# Fitting a nanobody to a RES domain-containing protein

The site on this RES domain-containing protein posed a problem of mixed chemistry. Aromatic and aliphatic side chains lay among acidic and basic ones, so a binder had to cover nonpolar surface while accommodating charges of both signs. All structures and outcomes here were model predictions, and experiments might show different effects on binding.

Target sequence: MRLYRIAPERFLANLSGRGASYHDGARWNDPGHPVLYFGTSASVAMLEMGNYIPDPRLVPKDFRLGIYDVQSSAVEKIGVDELADGWDLFPPPEHTRRLGTAFLSAARNLILLVPSTAAAGIDQVAVVNPLHPDMDNVSLIDIRARIYNPRLFQGIQ

Starting nanobody (VHH) sequence: QVQLVESGGGLVQSGDSLRLSCTASGRTVSYYSLGWYRQAPGKRRELVADIDSDGRTDYADSVKGRFTISRDNTKDTVYLQMNSLKPEDTAVYYCNARDEDGFTSYWGKGTQVTVSS

Backbone model:
């Protein structure tokens, strides 16, 4: 499986999961749970970031697309039909945080695939447990600069 | 859950200095990249200065040597020292905190800086 995230280049090799989401919580975790968030495609990673920084030209120069290879079958999934209304709201609701925290605490699987808040929940985000033994099978295999084509934004400036 | 509040904007004359502050409430920002952005009327928002969780900085070419970004994690605050202000620095200045490991960032509501000639 290939996973994707956008971060400063120097942090792409850091798979501890003890950054801001660990300390403050995020959509799929309560505070105090080591966690990593990836898109299941480069497009999903860009669109998820776009909910918060809608113009990728606003992203600092040292941000890169990290491409990761995952050699594991330890994957579970939550479909959008299993979620209560408002699952995609901001700030993230308690029920998505609780579901992700339960996944992280159980430590049965490496990856929880969840609906992305982009593209009507059709595409997926990967919530990854850095404490799972199969984390040893996750590797950074490529780093890309120019994440978007500049022509994408010519019509709006 | 992070709320960012900018302060320190105002009306100044060309050549003056201003110091902007952005204070977070709720959770600590020490694990975030922090940035200052600006938007002049009729223009797109642009990055002015950025400081990461390790304290490394970057600047737009138009402000290098005049502006300095800094952070005080004990106060959950990022600063922008703006020296030698020019009329073209007139804009609403926004603070942003970005999760370096995930997708999330937070925006402040902005503070107006107006530099008269």
């Amino acid at each position: 499986m290939r996973l994707y995230r956008i971060a400063p280049e120097r942090f792409l090799a850091n798979l501890s999961g003890r950054g801001a989401s660990y300390h403050d919580g995020a959509r799929w975790n309560d505070p105090g749970h080591p966690v990593l968030y990836f898109g299941t495609s480069a497009s999903v990673a860009m669109l998820e970031m776009g909910n918060y920084i809608p113009d990728p030209r606003l992203v600092p120069k040292d941000f890169r697309l990290g491409i990761y290879d995952v050699q594991s079958s330890a994957v579970e999934k939550i479909g959008v039909d299993e979620l209560a209304d408002g699952w995609d709201l901001f700030p993230p609701p308690e029920h998505t945080r609780r579901l992700g925290t339960a996944f992280l605490s159980a430590a049965r699987n490496l990856i929880l695939l969840v609906p992305s808040t982009a593209a009507a929940g059709i595409d997926q985000v990967a919530v990854v447990n850095p404490l799972h033994p199969d984390m040893d099978n996750v590797s950074l295999i490529d780093i890309r600069a120019r994440i978007y084509n500049p022509r994408l934004f010519q019509g709006i400036q | 859950q992070v709320q960012l509040v900018e302060s320190g904007g105002g009306l100044v004359q060309s050549g003056d200095s201003l110091r902007l502050s952005c204070t977070a409430s709720g959770r600590t920002v020490s694990y975030y990249s922090l940035g200052w952005y600006r938007q002049a009327p009729g223009k797109r928002r642009e990055l002015v200065a950025d400081i990461d969780s390790d304290g490394r900085t970057d600047y737009a070419d138009s402000v290098k040597g005049r502006f300095t970004i800094s952070r005080d994690n004990t106060k959950d605050t990022v600063y922008l020292q703006m020296n030698s202000l020019k009329p073209e620095d007139t804009a609403v200045y926004y603070c942003n905190a970005r999760d370096e490991d995930g997708f999330t960032s937070y925006w402040g509501k902005g503070t107006q800086v107006t530099v008269s000639s």

Residues are numbered sequentially along each chain, without an antibody numbering scheme. Every substitution was made in the binder, and each design was built on and compared with the best so far, called the reference.

## 1. Y32→F, Y59→L and Y106→R

Binding under Y32→F, Y59→L and Y106→R was predicted to be severely impaired. In CDR1, Y32 had rested against target A20 and D24 and hydrogen-bonded to D24, which phenylalanine's side chain cannot do. Y59 in CDR2 had grazed target K61, and Y106 in CDR3 had met target F90. The variant could not be placed reliably, so its contacts could not assign blame. The starting design remained the reference.

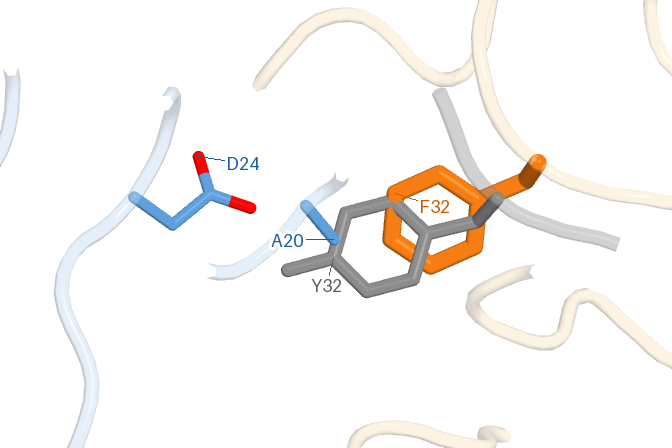
Y32→F beside target A20 and D24, with the old side chain gray, the new one orange and target residues blue. In every panel, a dashed line is a polar contact in that particular model; the text counts only contacts that most of the models share.

## 2. R27→N and S105→A

The R27→N, S105→A variant probably bound better, according to the prediction. In CDR1, asparagine kept arginine's contact with target D24 and added a hydrogen bond to it. In CDR3, alanine gave up serine's hydrogen bond to the backbone of target Y52 and settled against target I53, a suitable neighbor for a methyl group. Either change could have helped, and both were carried forward.

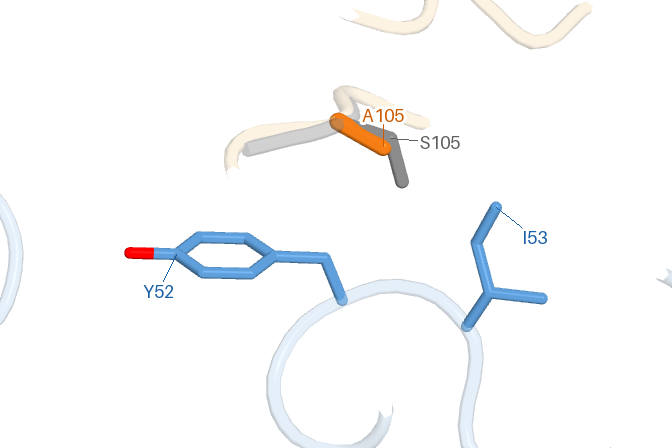
S105→A with target Y52 and I53.

## 3. D54→F and D101→S

With the reference as the baseline, D54→F and D101→S lowered predicted affinity. Phenylalanine in CDR2 exchanged a salt bridge with target R10 for packing against R10 and F11. Serine in CDR3 lost aspartate's salt bridge with target R5 and its hydrogen bond to the target G19 backbone, and only brushed target I6 and Y37. The new packing apparently did not repay the lost polar interactions, and neither substitution was kept.

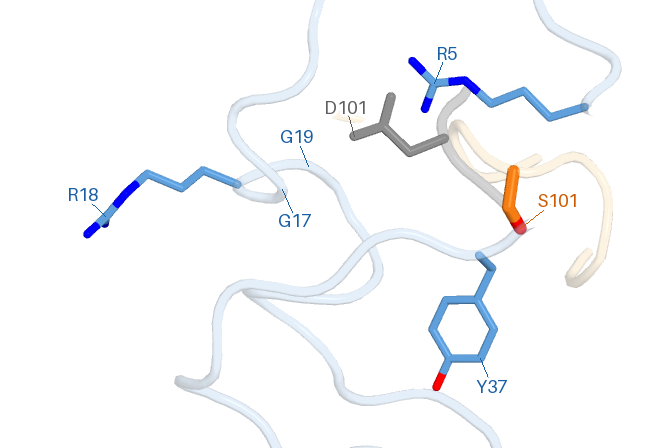
D101→S among target R5, G17, R18, G19 and Y37.

## 4. D52→G

The D52→G variant was predicted to bind more tightly than the reference. This CDR2 aspartate had formed a salt bridge with target R10 but also lay near the negative charge of target D62. Glycine hardly reached R10. Elsewhere, binder R98 gained contact with target F63, while binder D101 lost its bonds to target R5 and G19. Relief of repulsion, or extra room, may have outweighed those losses, a reminder to judge a salt bridge together with its surroundings. G52 joined the reference.

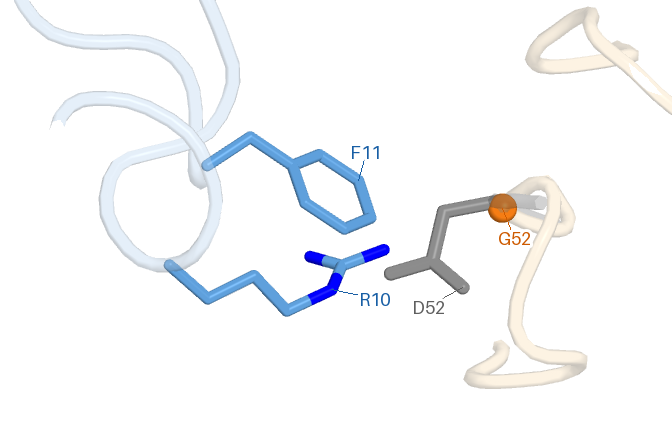
D52→G near target R10 and F11.

## 5. Y32→R

Y32→R was computed to be roughly affinity-neutral. The CDR1 arginine stayed against target A20 and replaced tyrosine's packing and hydrogen bond at target D24 with a salt bridge. Binder D101 regained its bond to the target G19 backbone, while binder D99 lost one to target S21. These exchanges seemed to balance, and the reference was unchanged.

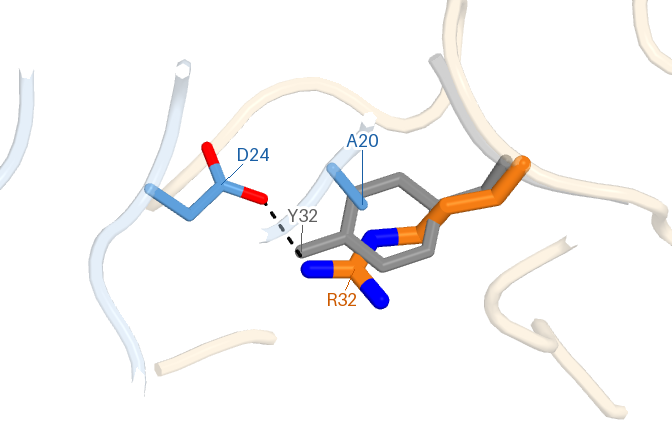
Y32→R with target A20 and D24.

## 6. Y32→R, S33→G and R56→L

Following Y32→R, S33→G and R56→L, the target was expected to be bound better than by the reference. R32 again paired with target D24, while neighboring position 33 made no lasting target contact as serine or glycine. In CDR2, leucine preserved the packing against target R10 without placing a positive charge beside it. Since Y32→R alone had been neutral, this relief was a plausible explanation, although glycine's flexibility or the combination could also have mattered. All three were retained.

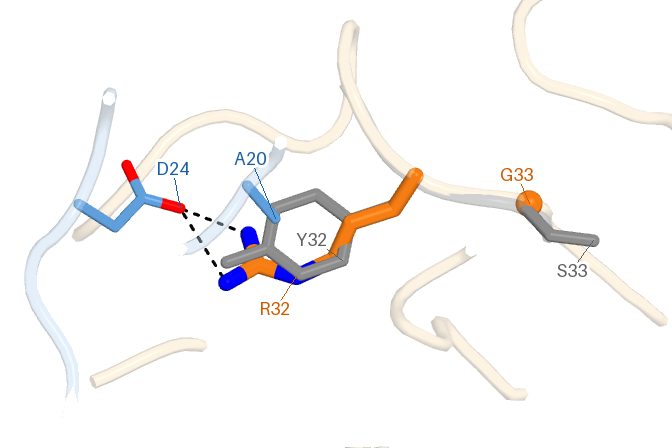
Y32→R and S33→G, with target A20 and D24.

## 7. S53→N and R98→S

Predicted binding under S53→N and R98→S was greatly weakened. S53 in CDR2 had only skimmed target F11, whereas R98 in CDR3 had lain against target P60 and F63. Arginine's long chain can cover nonpolar surface that serine cannot, which made R98→S the likelier cause. With no dependable model of the complex, that remained an inference, and the design was dropped.

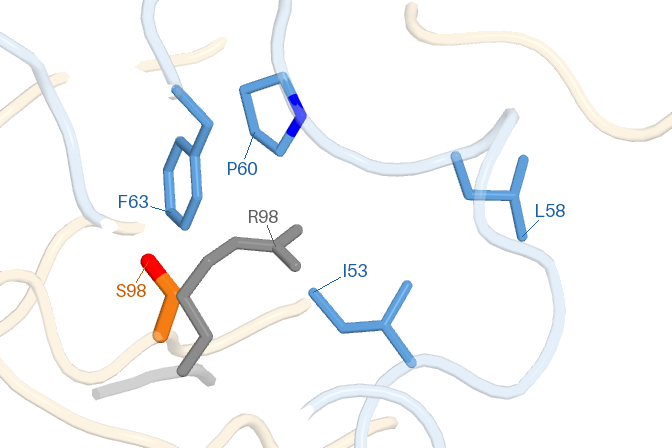
R98→S with target I53, L58, P60 and F63.

## 8. L56→F, G102→S and F103→Y

The L56→F, G102→S, F103→Y variant probably bound worse, as modelled. F56 in CDR2 still met target R10, and in CDR3, S102 traded glycine's faint contact with target I6 for one with S21. Binder F103 had occupied a pocket formed by target Y37, F38, A45, E48, Y52 and V125. Tyrosine hydrogen-bonded to the target I6 backbone and packed against I6 and M49, but left target Y37, F38 and V125. Its hydroxyl may have drawn the ring away from that nonpolar wall. None of the three was kept.

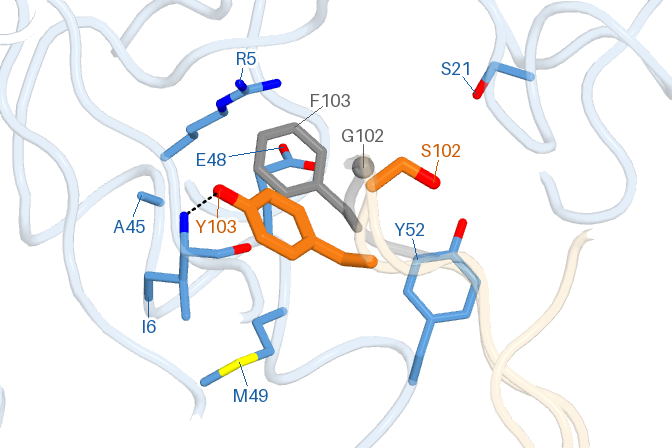
F103→Y and G102→S among target R5, I6, S21, A45, E48, M49 and Y52.

## 9. Y31→F and D50→S

Relative to the reference, Y31→F and D50→S sharply lowered predicted affinity. Y31 in CDR1 had leaned on target H23, and D50 in CDR2 had touched target P60 while lying near D62. The binder shifted, and neither new residue held a stable target contact. Any benefit from removing the charge near D62 was apparently overwhelmed by the changed fit, so the reference stood.

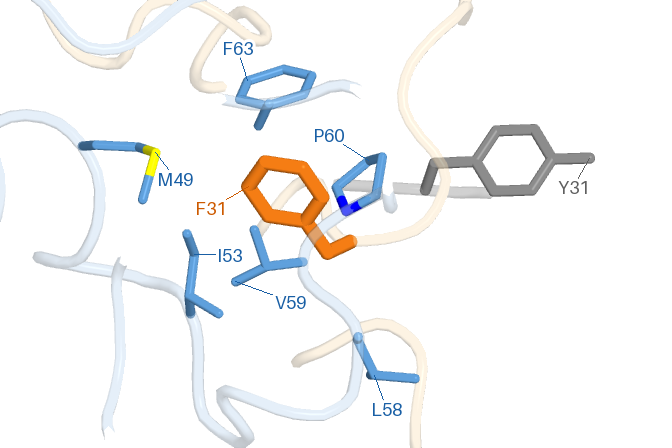
Y31→F with the old binder laid onto the new pose, showing target M49, I53, L58, V59, P60 and F63.

## 10. D101→N and G102→L

The D101→N, G102→L variant was predicted to bind less tightly than the reference. In CDR3, asparagine lost the hydrogen bond to the target G19 backbone and only grazed target R5, I6 and A7. Leucine reached much further than glycine, contacting target M49, I53, V59 and F63. However, binder R98 lost target P60 and binder F103 lost target V125, so the added bulk may have displaced useful packing. Both substitutions were discarded.

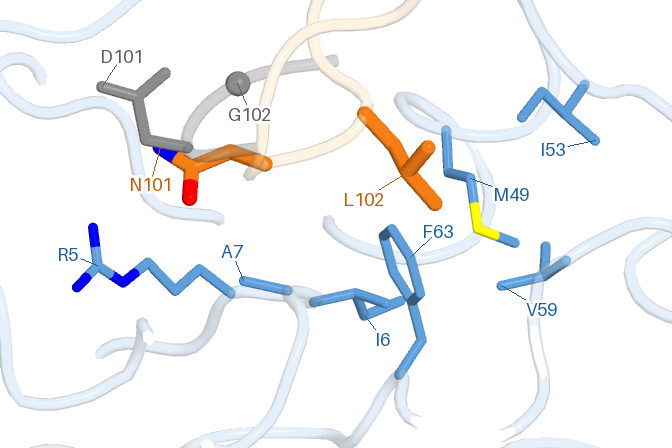
G102→L and D101→N with the old binder laid onto the new pose, showing target R5, I6, A7, M49, I53, V59 and F63.

## 11. D58→W and F103→W

Together, D58→W and F103→W were computed to be affinity-enhancing. W58 in CDR2 replaced a salt bridge to target K61 with packing, which suits an indole beside lysine's long chain. W103 in CDR3 kept all of phenylalanine's pocket contacts and added target M49, suggesting a fuller fit. Binder Y31 also gained contact with target A20 and a hydrogen bond to D24, as binder N27 lost its packing there. The tryptophans' contributions could not be separated, and both entered the reference.

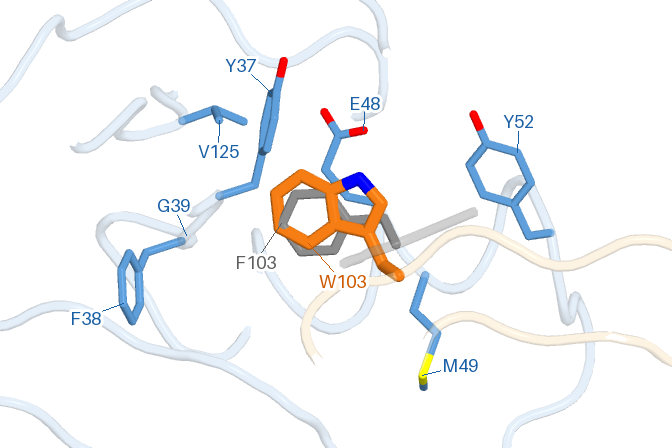
F103→W among target Y37, F38, G39, E48, M49, Y52 and V125.

## 12. Y31→E, D50→N and T104→L

Following Y31→E, D50→N and T104→L, the target was expected to be bound far worse. E31 in CDR1 still touched target H23 but lost A20 and D24, including the hydrogen bond. N50 in CDR2 kept target P60 while shedding the charge near D62, and L104 in CDR3 stayed against target Y52. Framework W107 lost target L58. Replacing a ring with an acid near target D24 was the most evident liability, though it was not tested alone. The design was set aside.

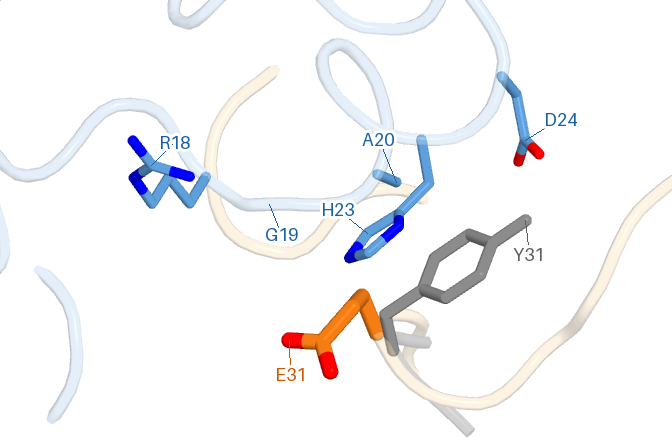
Y31→E with target R18, G19, A20, H23 and D24.

## 13. L56→G and E100→D

Under L56→G and E100→D, modelled binding was severely impaired. L56 in CDR2 had covered target R10, and E100 in CDR3 had rested on target P8 and F11. Both substitutions removed side-chain carbon that could have supported this packing. No trustworthy binding arrangement emerged to show which mattered, and neither was retained.

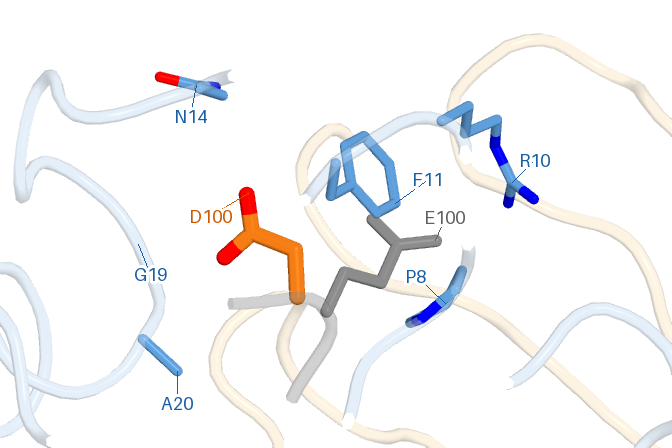
E100→D near target P8, R10, F11, N14, G19 and A20.

## 14. E100→D and W103→F

The E100→D, W103→F variant probably bound worse, by prediction. In CDR3, D100 preserved the contacts with target P8 and F11, whereas F103 lost target M49 and Y52. This supported a role for tryptophan's larger ring, without isolating it. Because D100 allowed a defined complex here, L56→G also became the stronger suspect in design 13. The reference kept E100 and W103.

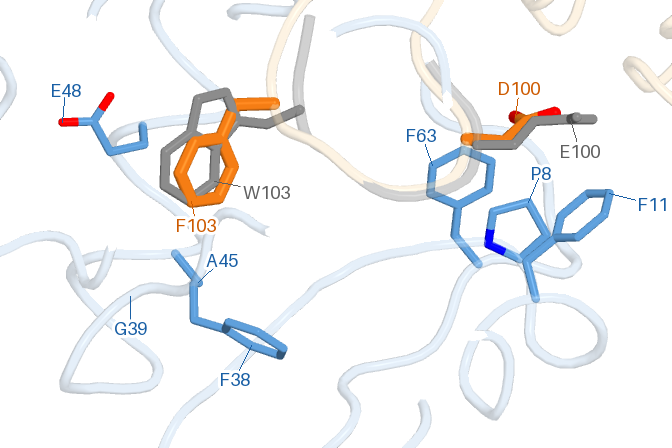
W103→F and E100→D with target P8, F11, F38, G39, A45, E48 and F63.

## 15. G52→I, S53→I and W103→K

Against the reference, G52→I, S53→I and W103→K greatly lowered predicted affinity. The isoleucines added branched bulk to CDR2, where glycine and serine had only brushed target R10 and F11. Lysine replaced the CDR3 ring that filled the largely nonpolar pocket. Crowding or a poorly filled pocket could each have been responsible, but the variant had no reliable placement to examine. It was not carried forward.

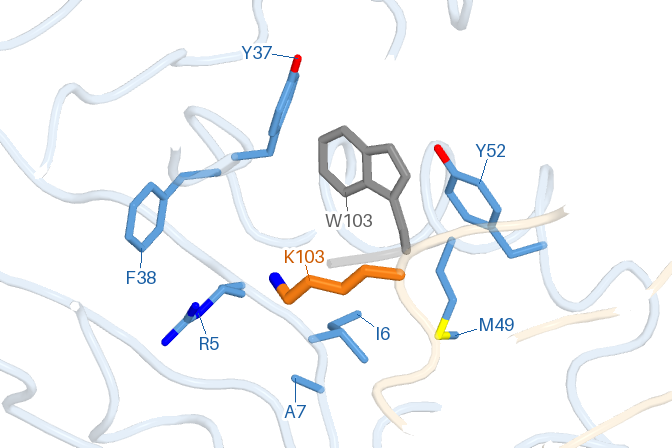
W103→K among target R5, I6, A7, Y37, F38, M49 and Y52.

## 16. T28→A and R98→S

The T28→A, R98→S variant was predicted to bind less tightly than the reference. A28 in CDR1 lost threonine's marginal contact with target D24. In CDR3, S98 left target P60 and F63 for F11. The binder shifted, and its framework Y37 moved from target L58 to P60 and D62. Together with design 7, this suggested that R98 helped hold the binder in position. Neither substitution was kept.

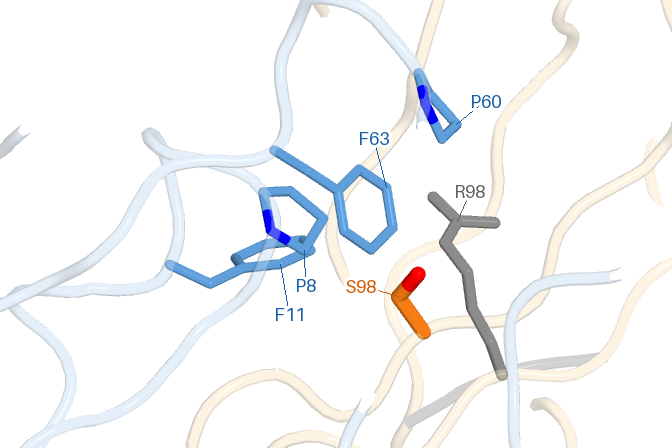
R98→S with target P8, F11, P60 and F63.

## What the predictions favored

The best overall was design 11, which had a confidently modelled interface and was predicted to bind far better than the start. It carried R27→N, Y32→R, S33→G, D52→G, R56→L, D58→W, F103→W and S105→A.

Final sequence: QVQLVESGGGLVQSGDSLRLSCTASGNTVSYRGLGWYRQAPGKRRELVADIGSDGLTWYADSVKGRFTISRDNTKDTVYLQMNSLKPEDTAVYYCNARDEDGWTAYWGKGTQVTVSS

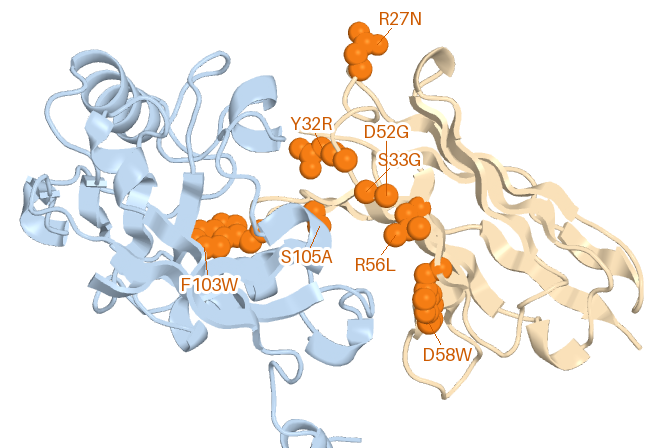
The final complex, with the target pale blue, the binder pale orange and side chains that differ from the start as orange spheres.

The predictions favored a large aromatic at binder position 103, best represented by tryptophan, in the pocket lined by target Y37, F38, A45, E48, M49, Y52 and V125. They also favored a long side chain at binder 98 against target P60 and F63, and a small nonpolar one at 105 beside target I53. Framework Y37, R45, L47 and W107, never varied, covered target L58 and P60.

At target D24, the preferred partners were hydrogen-bond donors: tyrosine at binder 31, and arginine or tyrosine at 32. Near target R10 and K61, the best design combined glycine at binder 52, aspartate at 54, leucine at 56 and tryptophan at 58. Removing a charge with a like-charged neighbor accompanied predicted gains at 52 and 56, but not at 50.

The predictions discouraged designs that shortened binder R98, stripped away L56, enlarged G102, replaced D101 or Y31, or put tyrosine or lysine at 103. These warnings came from combined substitutions, so each was tentative. Overall, the modelled site favored a well-filled aromatic pocket with compatible charges around it, and new contacts were of little use when established ones were displaced.